# A nanobody interface on a PucR helix-turn-helix domain

The starting design is a nanobody that sets its three complementarity-determining regions (CDRs) and part of its framework against a largely helical surface. Its target is a PucR C-terminal helix-turn-helix domain-containing protein from Actinomycetes.

Target sequence: MAAQDERRDAQLLATLRAWLGSGFSVAQTAKALTVHVNTVGQRLARIEKLTARDLRLANTRLDLQLALHVWDILQVQTP

Starting nanobody: DVQLVESGGGLVQPGGSLRLSCAASESLSSIFLMAWYRQGPGEQRELVAVILSSGTAKYADSVKGRFTISRDNAKNMVYLLMSNLRPEDTAVYYCNRVDLDPWGQGTQVTVSS

This is the structural model for those sequences.
Amino acid sequence: MAAQDERRDAQLLATLRAWLGSGFSVAQTAKALTVHVNTVGQRLARIEKLTARDLRLANTRLDLQLALHVWDILQVQTP
Amino acid sequence: DVQLVESGGGLVQPGGSLRLSCAASESLSSIFLMAWYRQGPGEQRELVAVILSSGTAKYADSVKGRFTISRDNAKNMVYLLMSNLRPEDTAVYYCNRVDLDPWGQGTQVTVSS
Repeated sequence: MAAQDERRDAQLLATLRAWLGSGFSVAQTAKALTVHVNTVGQRLARIEKLTARDLRLANTRLDLQLALHVWDILQVQTP
Repeated sequence: DVQLVESGGGLVQPGGSLRLSCAASESLSSIFLMAWYRQGPGEQRELVAVILSSGTAKYADSVKGRFTISRDNAKNMVYLLMSNLRPEDTAVYYCNRVDLDPWGQGTQVTVSS
């Protein structure tokens, strides 16, 4: 449970980071992560479900960038 | 504005345990990340633990293995279970979703023999 959830969350976070960094481009995100665009779309839909936020809104995008910054302050210890 | 109310602090002996609670005025399901911070006397506020909406968490090295952050989205609650407490854990503890919110009053934890 915990190890599987951490792996899923790491994939969601990597996808979110790449998507925000590419100017919200699904195609560039898919290229950066070496996954299909459908996989990027599924992961972004999961993030929308988990947050109940619309990723098209600028304040949502800003909030998620700030959340990633807070998350990154604590170094991830590789299991 | 989101209002966050911390509670559960107190005086404990070294090695003791406490569970802190953070009640949110808005639904936590719309908040991707929640965090606990602490500030000791004369110190800067420091990040202690973070938790994602999925339940995945990270911890500062100083508390890893001793503290557990959790959230209950149905109850709009975030918790910090503190075990094996040490005098250096003495601080006012705060919860916050991101540095965009005003800080609450916090809850005092004092670890003293």

Numbering is sequential along each chain, and residues belong to the nanobody unless assigned to the target. Phe32, Leu33, Leu47, Val50 and Leu52 cover a hydrophobic patch that includes target Leu13, Val70, Trp71 and Leu74. Ser54 and Thr56 hydrogen-bond to target Asp9, while CDR3 rests on target Leu66.

All structures and effects described here come from computational prediction, and none is measured. Each mutant is made from, and compared with, the best design so far, called the incumbent.

## The edges of the three loops

The first mutant changes Ser29 to Asn, at a CDR1 position that grazes target Leu50, Thr51 and Ala52. Predicted binding is essentially unchanged, and serine stays. The mutant cannot be placed reliably, but so marginal a contact may matter little.

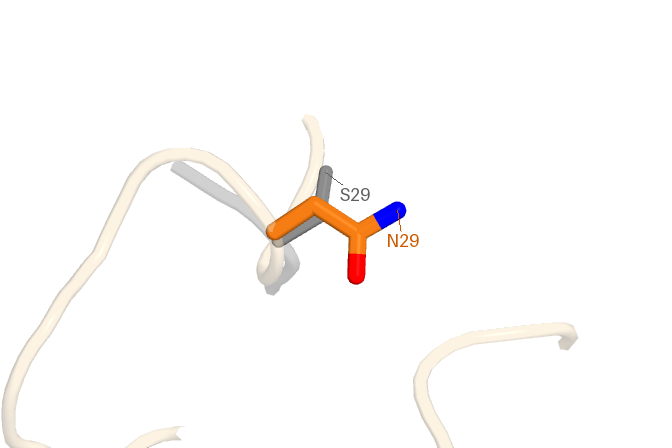
Ser29 to Asn, with the old side chain gray and the new orange; target residues, blue in other close-ups, are too distant to draw. The close-ups each come from a single predicted structure, whose polar contacts are dashed; a bond that most other predictions lack is treated as absent in the text.

In CDR2, Ala57 to Thr alters a residue that only brushes target Trp71. This mutant is expected to be a weaker binder and is dropped. No dependable pose is available to explain why.

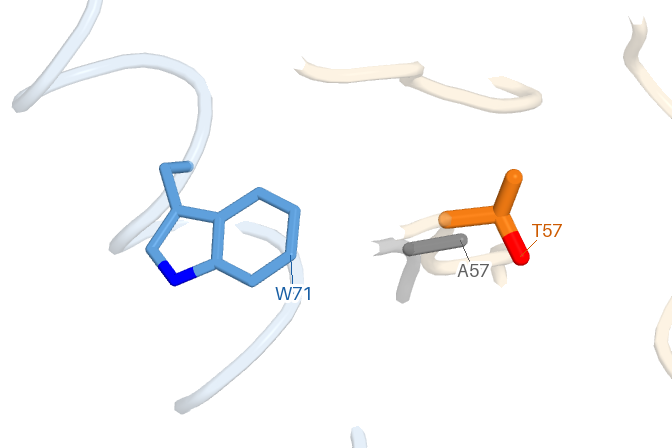
Ala57 to Thr beside target Trp71.

Leu100 to Asp puts a charge where CDR3 leans on target Leu66. Predicted binding is reduced, so leucine remains. The new geometry is uncertain, though a carboxylate is plausibly a poor partner for a hydrocarbon side chain.

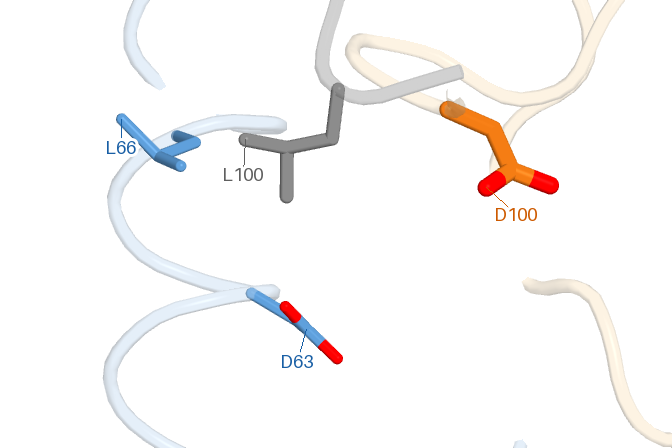
Leu100 to Asp with target Asp63 and Leu66.

Val98 to Thr exchanges a methyl group for a hydroxyl on another residue touching target Leu66. Predicted binding is greatly improved, and the mutant becomes the incumbent. Threonine keeps the same contact, which leaves the gain unexplained; perhaps a partly exposed site favors valine's shape with more polarity.

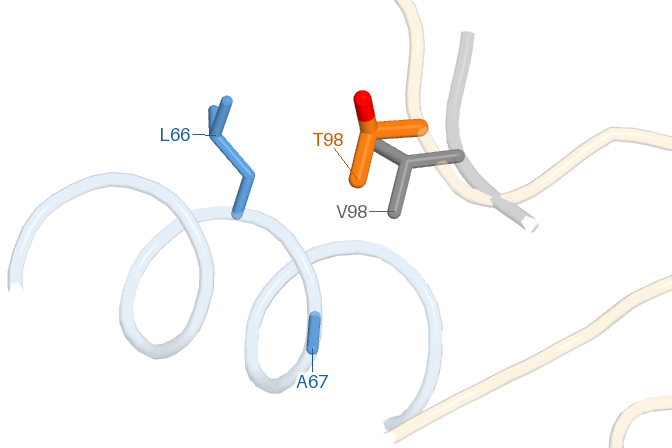
Val98 to Thr with target Leu66 and Ala67.

The next mutant combines Ser29 to Arg, Ser30 to Phe and Thr56 to Ser. Beforehand, Ser29 skims target Leu50 through Ala52, Ser30 lies against target Arg53, and Thr56 hydrogen-bonds to target Asp9. Predicted binding is stronger, and all three mutations are carried forward. Arg29 remains peripheral, while Phe30 covers target Ala52 and Arg53 and makes a backbone hydrogen bond to the latter. Ser56 keeps its bond and nestles against target Asp9, and Ser54 now meets target Leu50. The broader CDR1 contact may help, but no mutation can be credited alone.

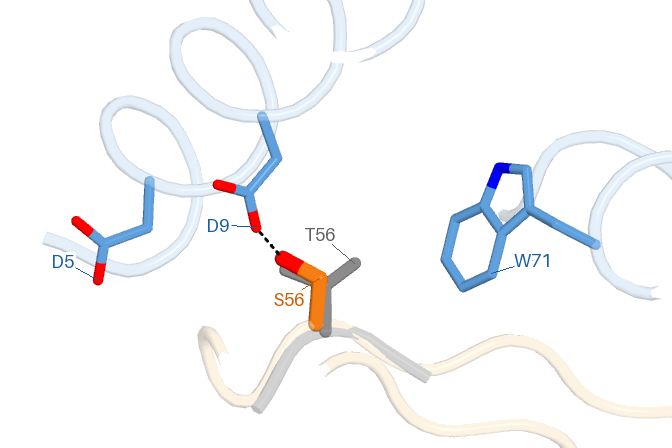
Thr56 to Ser among target Asp5, Asp9 and Trp71.

## The hydrophobic patch and the base of CDR3

Phe30 to Tyr, Lys58 to Gln and Thr98 to Val come together. Phe30 lies over target Ala52 and Arg53, Lys58 hydrogen-bonds to the target backbone at Trp71 and Leu74, and Thr98 touches target Leu66 and Val70. Predicted binding is much weaker, and the incumbent stands. No reliable pose emerges. Undoing the favorable threonine probably contributes, although the other mutations may too.

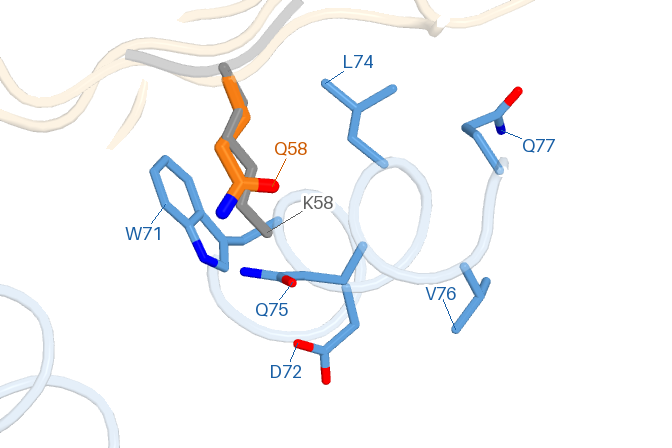
Lys58 to Gln near target Trp71, Leu74, Gln75 and Gln77.

Another mutant joins Leu33 to Gly, Arg97 to Leu and Thr98 to Ile. Leu33 sits against target Ala67, Val70 and Trp71, Arg97 forms a salt bridge with target Asp63, and Thr98 meets target Leu66 and Val70. The result is expected to be a far weaker binder and is discarded. Its placement is unresolved, but glycine could leave a gap in the central packing.

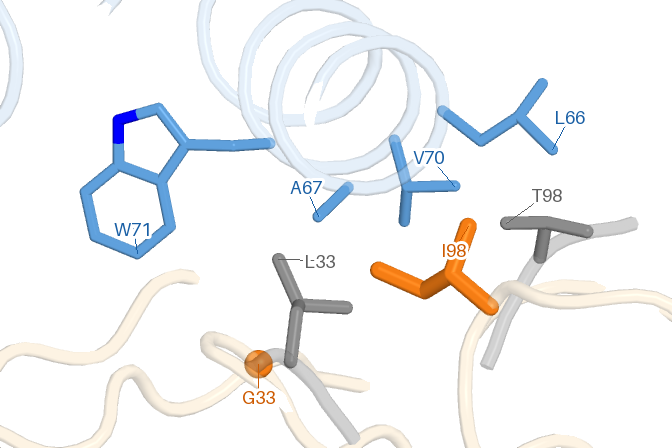
Thr98 to Ile and Leu33 to Gly with target Leu66, Ala67, Val70 and Trp71.

Leu52 to Arg replaces a CDR2 side chain lying against target Leu13 and Trp71. Predicted binding is reduced, and leucine is retained. Arginine keeps both contacts and adds a salt bridge to target Asp9, but Phe32 trades target Thr51 for target Leu68, and Ser54 leaves target Leu50. The charge pair apparently fails to repay the disturbed packing.

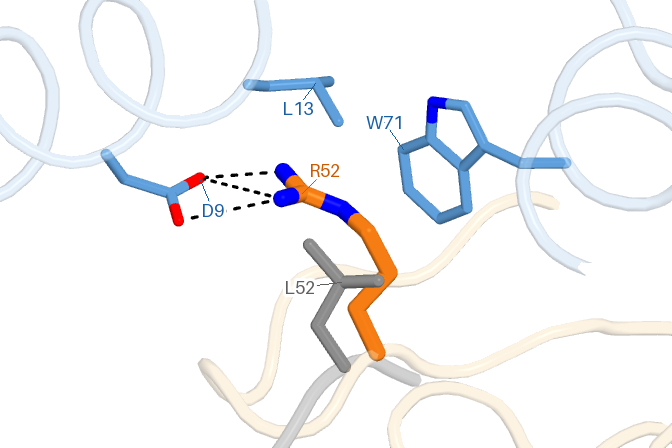
Leu52 to Arg with target Asp9, Leu13 and Trp71.

Arg29 to Tyr, Ser56 to Tyr and Leu100 to Ser span all three loops. Ser56 bonds to target Asp9, whereas Arg29 only grazes target Leu50 through Ala52, and Leu100 now just brushes target Leu66. Predicted binding falls sharply, and none is kept. The pose is uncertain, though tyrosine may be too bulky to reproduce the hydrogen bond of Ser56.

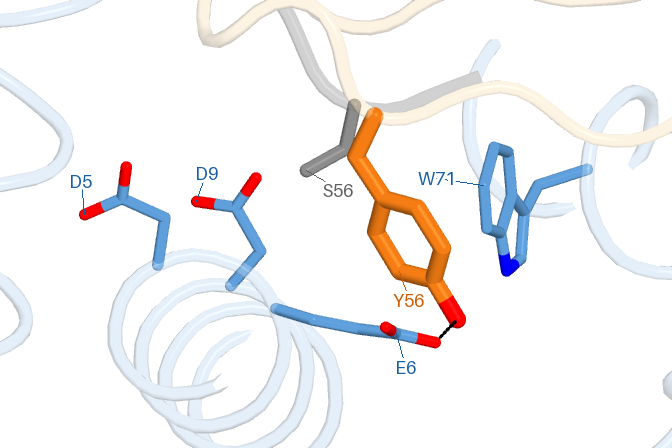
Ser56 to Tyr near target Asp5, Glu6, Asp9 and Trp71.

Leu52 to Met offers target Leu13 and Trp71 an unbranched partner in place of leucine. With predicted binding greatly reduced, the incumbent holds. Methionine retains only target Trp71, while Phe32 loses target Leu13 and Ser54 loses target Leu50. Together with the arginine result, this suggests that leucine's shape matters beyond its hydrophobicity.

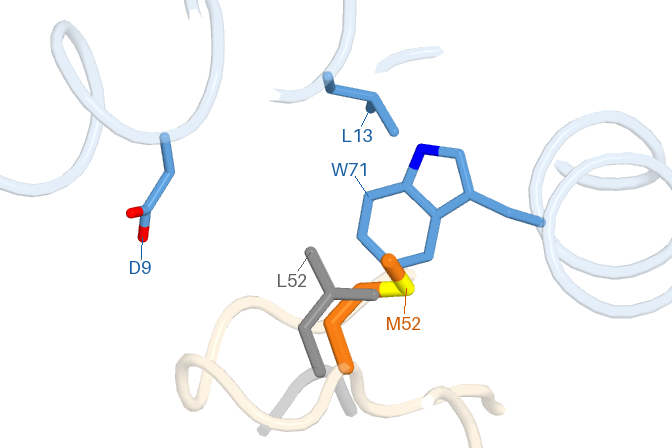
Leu52 to Met with target Asp9, Leu13 and Trp71.

Thr98 to Leu enlarges the residue touching target Leu66 and Val70. A much weaker binder is expected, so threonine stays. Although the mutant has no trustworthy pose, the substitutions tried here are consistent with a preference for a small, polar side chain.

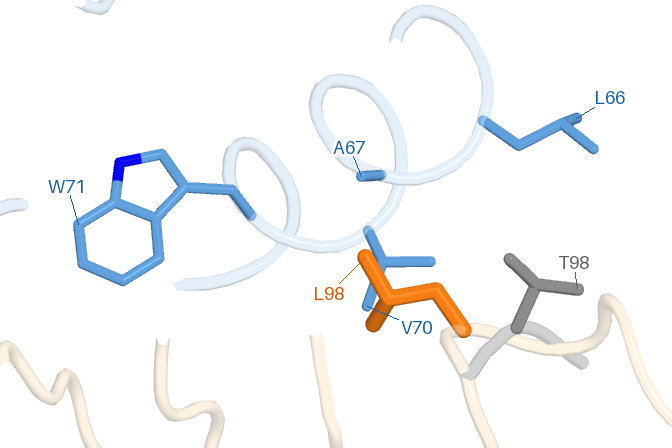
Thr98 to Leu, laid onto the earlier pose, with target Leu66, Ala67, Val70 and Trp71.

Arg97 to Lys conserves the charge of the residue paired with target Asp63. Predicted binding is improved, making this the new incumbent. Lys97 has no steady target contact, and Lys58 and Thr98 release target Gln75 and Val70, respectively. However, Asp99 now hydrogen-bonds to target His69 and rests on target Val70. The benefit therefore seems indirect, arising from a rearrangement of CDR3.

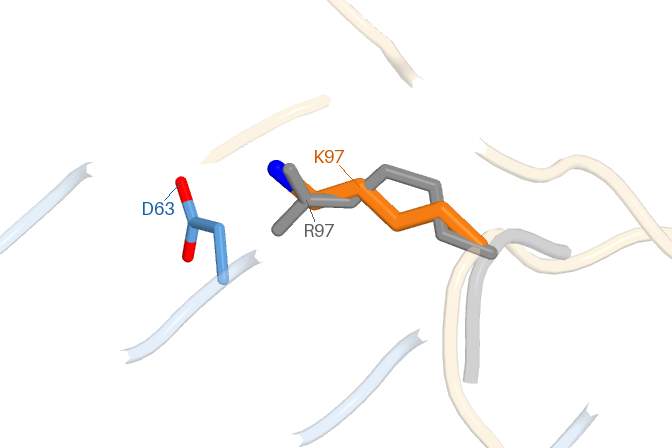
Arg97 to Lys with target Asp63.

## The CDR1 and CDR2 face

Phe30 to Ala, Leu33 to Asp and Ala57 to Lys are introduced together. Phe30 covers target Ala52 and Arg53, Leu33 contacts target Ala67, Val70 and Trp71, and Ala57 skims that same tryptophan. Predicted binding is far weaker, and the set is rejected. The complex cannot be modelled with confidence; removing a ring and placing a charge in the hydrophobic center are both plausible costs.

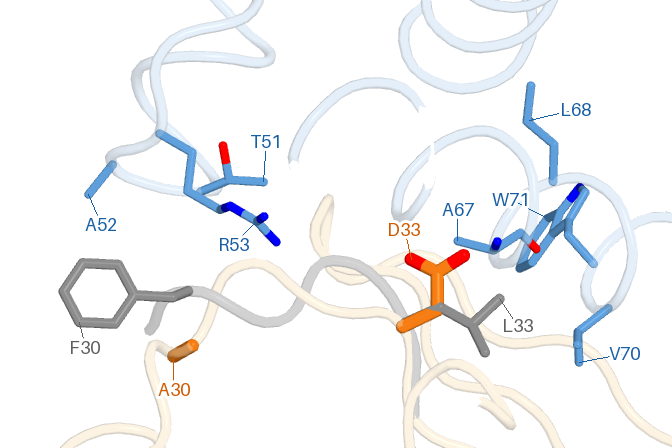
Leu33 to Asp and Phe30 to Ala, laid onto the earlier pose, near target Ala52, Arg53, Ala67, Val70 and Trp71.

The following mutant carries Ser53 to Arg, Ser54 to Ala and Asp99 to Glu. Ser53 brushes target Leu50 and Thr51, Ser54 bonds to target Asp9 and touches target Leu50, and Asp99 engages target His69 and Val70. Predicted binding is greatly reduced, leaving the incumbent in place. The new arginine reaches target Leu50, Ala54 meets target Asp5, and Leu52 touches target Asp9. Yet Glu99 scarcely reaches target His69, and Phe30 parts from target Arg53. The lost hydrogen bonds may outweigh the added packing.

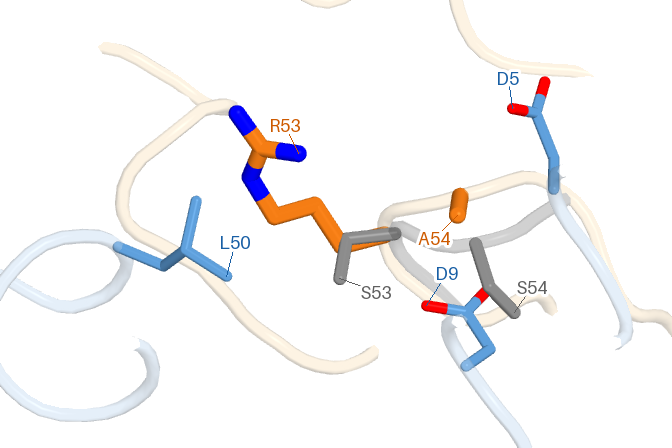
Ser54 to Ala and Ser53 to Arg with target Asp5, Asp9 and Leu50, the old binder laid onto the new pose.

Val50 to Phe places a ring where valine meets target Trp71. The mutant is expected to be a much weaker binder and is set aside. Phenylalanine reaches target Val70 and Leu74 as well, but the pose shifts. Phe32 gains target Arg53 and Asp63, and Leu33 gains target Leu66, while Phe30 loses its hold on target Ala52 and Arg53. The extra bulk probably levers CDR1 out of position.

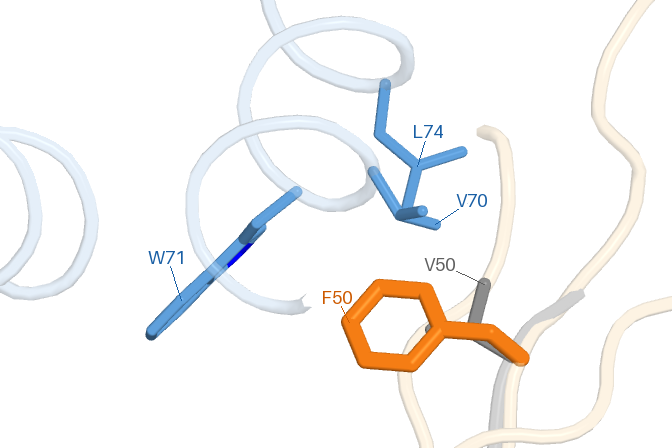
Val50 to Phe with target Val70, Trp71 and Leu74, the old binder laid onto the new pose.

Leu33 to Pro, Leu52 to Ile and Ser53 to Lys change both leucines contacting target Trp71, along with a serine grazing target Leu50 and Thr51. Predicted binding weakens severely, and none is adopted. Without a dependable pose the cause is open, although proline could distort CDR1 and isoleucine's branching may fit poorly.

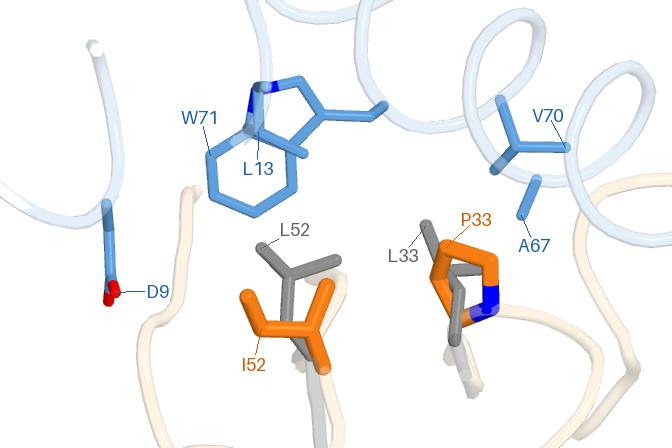
Leu33 to Pro and Leu52 to Ile, laid onto the earlier pose, with target Asp9, Leu13, Ala67, Val70 and Trp71.

Ser54 to Lys brings a positive charge to a position that bonds to target Asp9 and touches target Leu50. Predicted binding is weaker, so serine is kept. Lysine lies against target Asp9 without a hydrogen bond or salt bridge, while Phe32 gains target Leu16 and Lys58 regains target Gln75. A short hydroxyl side chain seems to suit this aspartate better than a long cationic one.

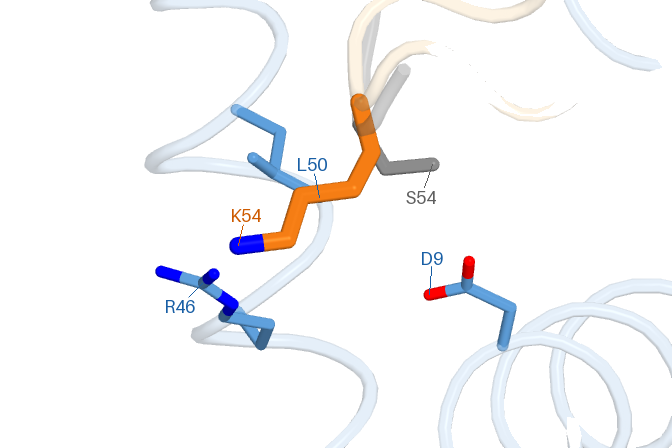
Ser54 to Lys with target Asp9, Arg46 and Leu50.

Phe32 to Ser substitutes a small polar residue for the ring seated against target Leu13, Thr51 and Leu64. Predicted binding is much reduced, and phenylalanine remains. Serine hydrogen-bonds to target Asp63 and Thr98 regains target Val70, but Asp99 loses target His69 and Val70. The new bond probably cannot replace the ring's hydrophobic burial.

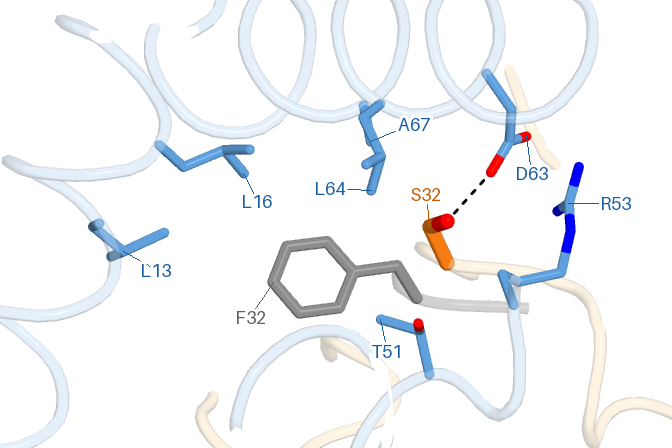
Phe32 to Ser near target Leu13, Thr51, Asp63 and Leu64.

## The interface as a whole

The best design overall is the incumbent established by Arg97 to Lys, which also carries Ser29 to Arg, Ser30 to Phe, Thr56 to Ser and Val98 to Thr. Its interface is modelled with confidence, and its predicted binding is far stronger than that of the starting design.

Final nanobody: DVQLVESGGGLVQPGGSLRLSCAASESLRFIFLMAWYRQGPGEQRELVAVILSSGSAKYADSVKGRFTISRDNAKNMVYLLMSNLRPEDTAVYYCNKTDLDPWGQGTQVTVSS

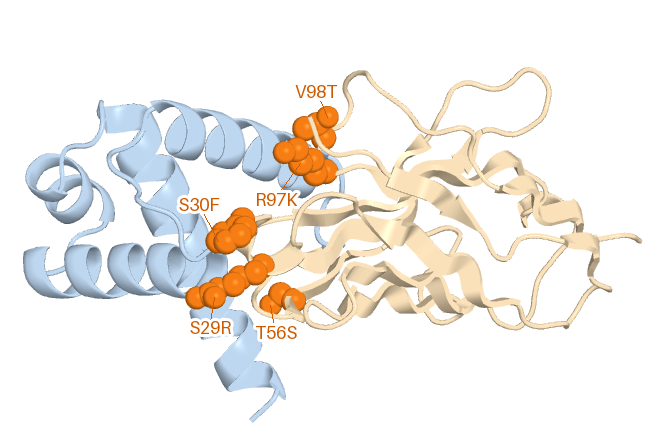
The final complex, with the target pale blue, the binder pale orange and side chains that differ from the start as orange spheres.

The predictions favor a closely fitted hydrophobic center, with Phe32, Leu33, Val50 and Leu52 covering target Leu13, Leu64, Val70 and Trp71, supported by the untested framework residue Leu47. Around it, they favor small hydroxyl side chains at positions 54 and 56 for target Asp9, threonine at 98 beside target Leu66, and lysine over arginine at 97. The preferred design also sets Phe30 against target Ala52 and Arg53, Lys58 against the target backbone, and Asp99 against target His69, although these contributions are never isolated.

The predictions disfavor added bulk at 50 or 98, replacement of Leu52, lysine at 54 and loss of the Phe32 ring, and every combination that removes Leu33 fares badly. On this surface, a new salt bridge or hydrogen bond is not expected to compensate for disturbed central packing.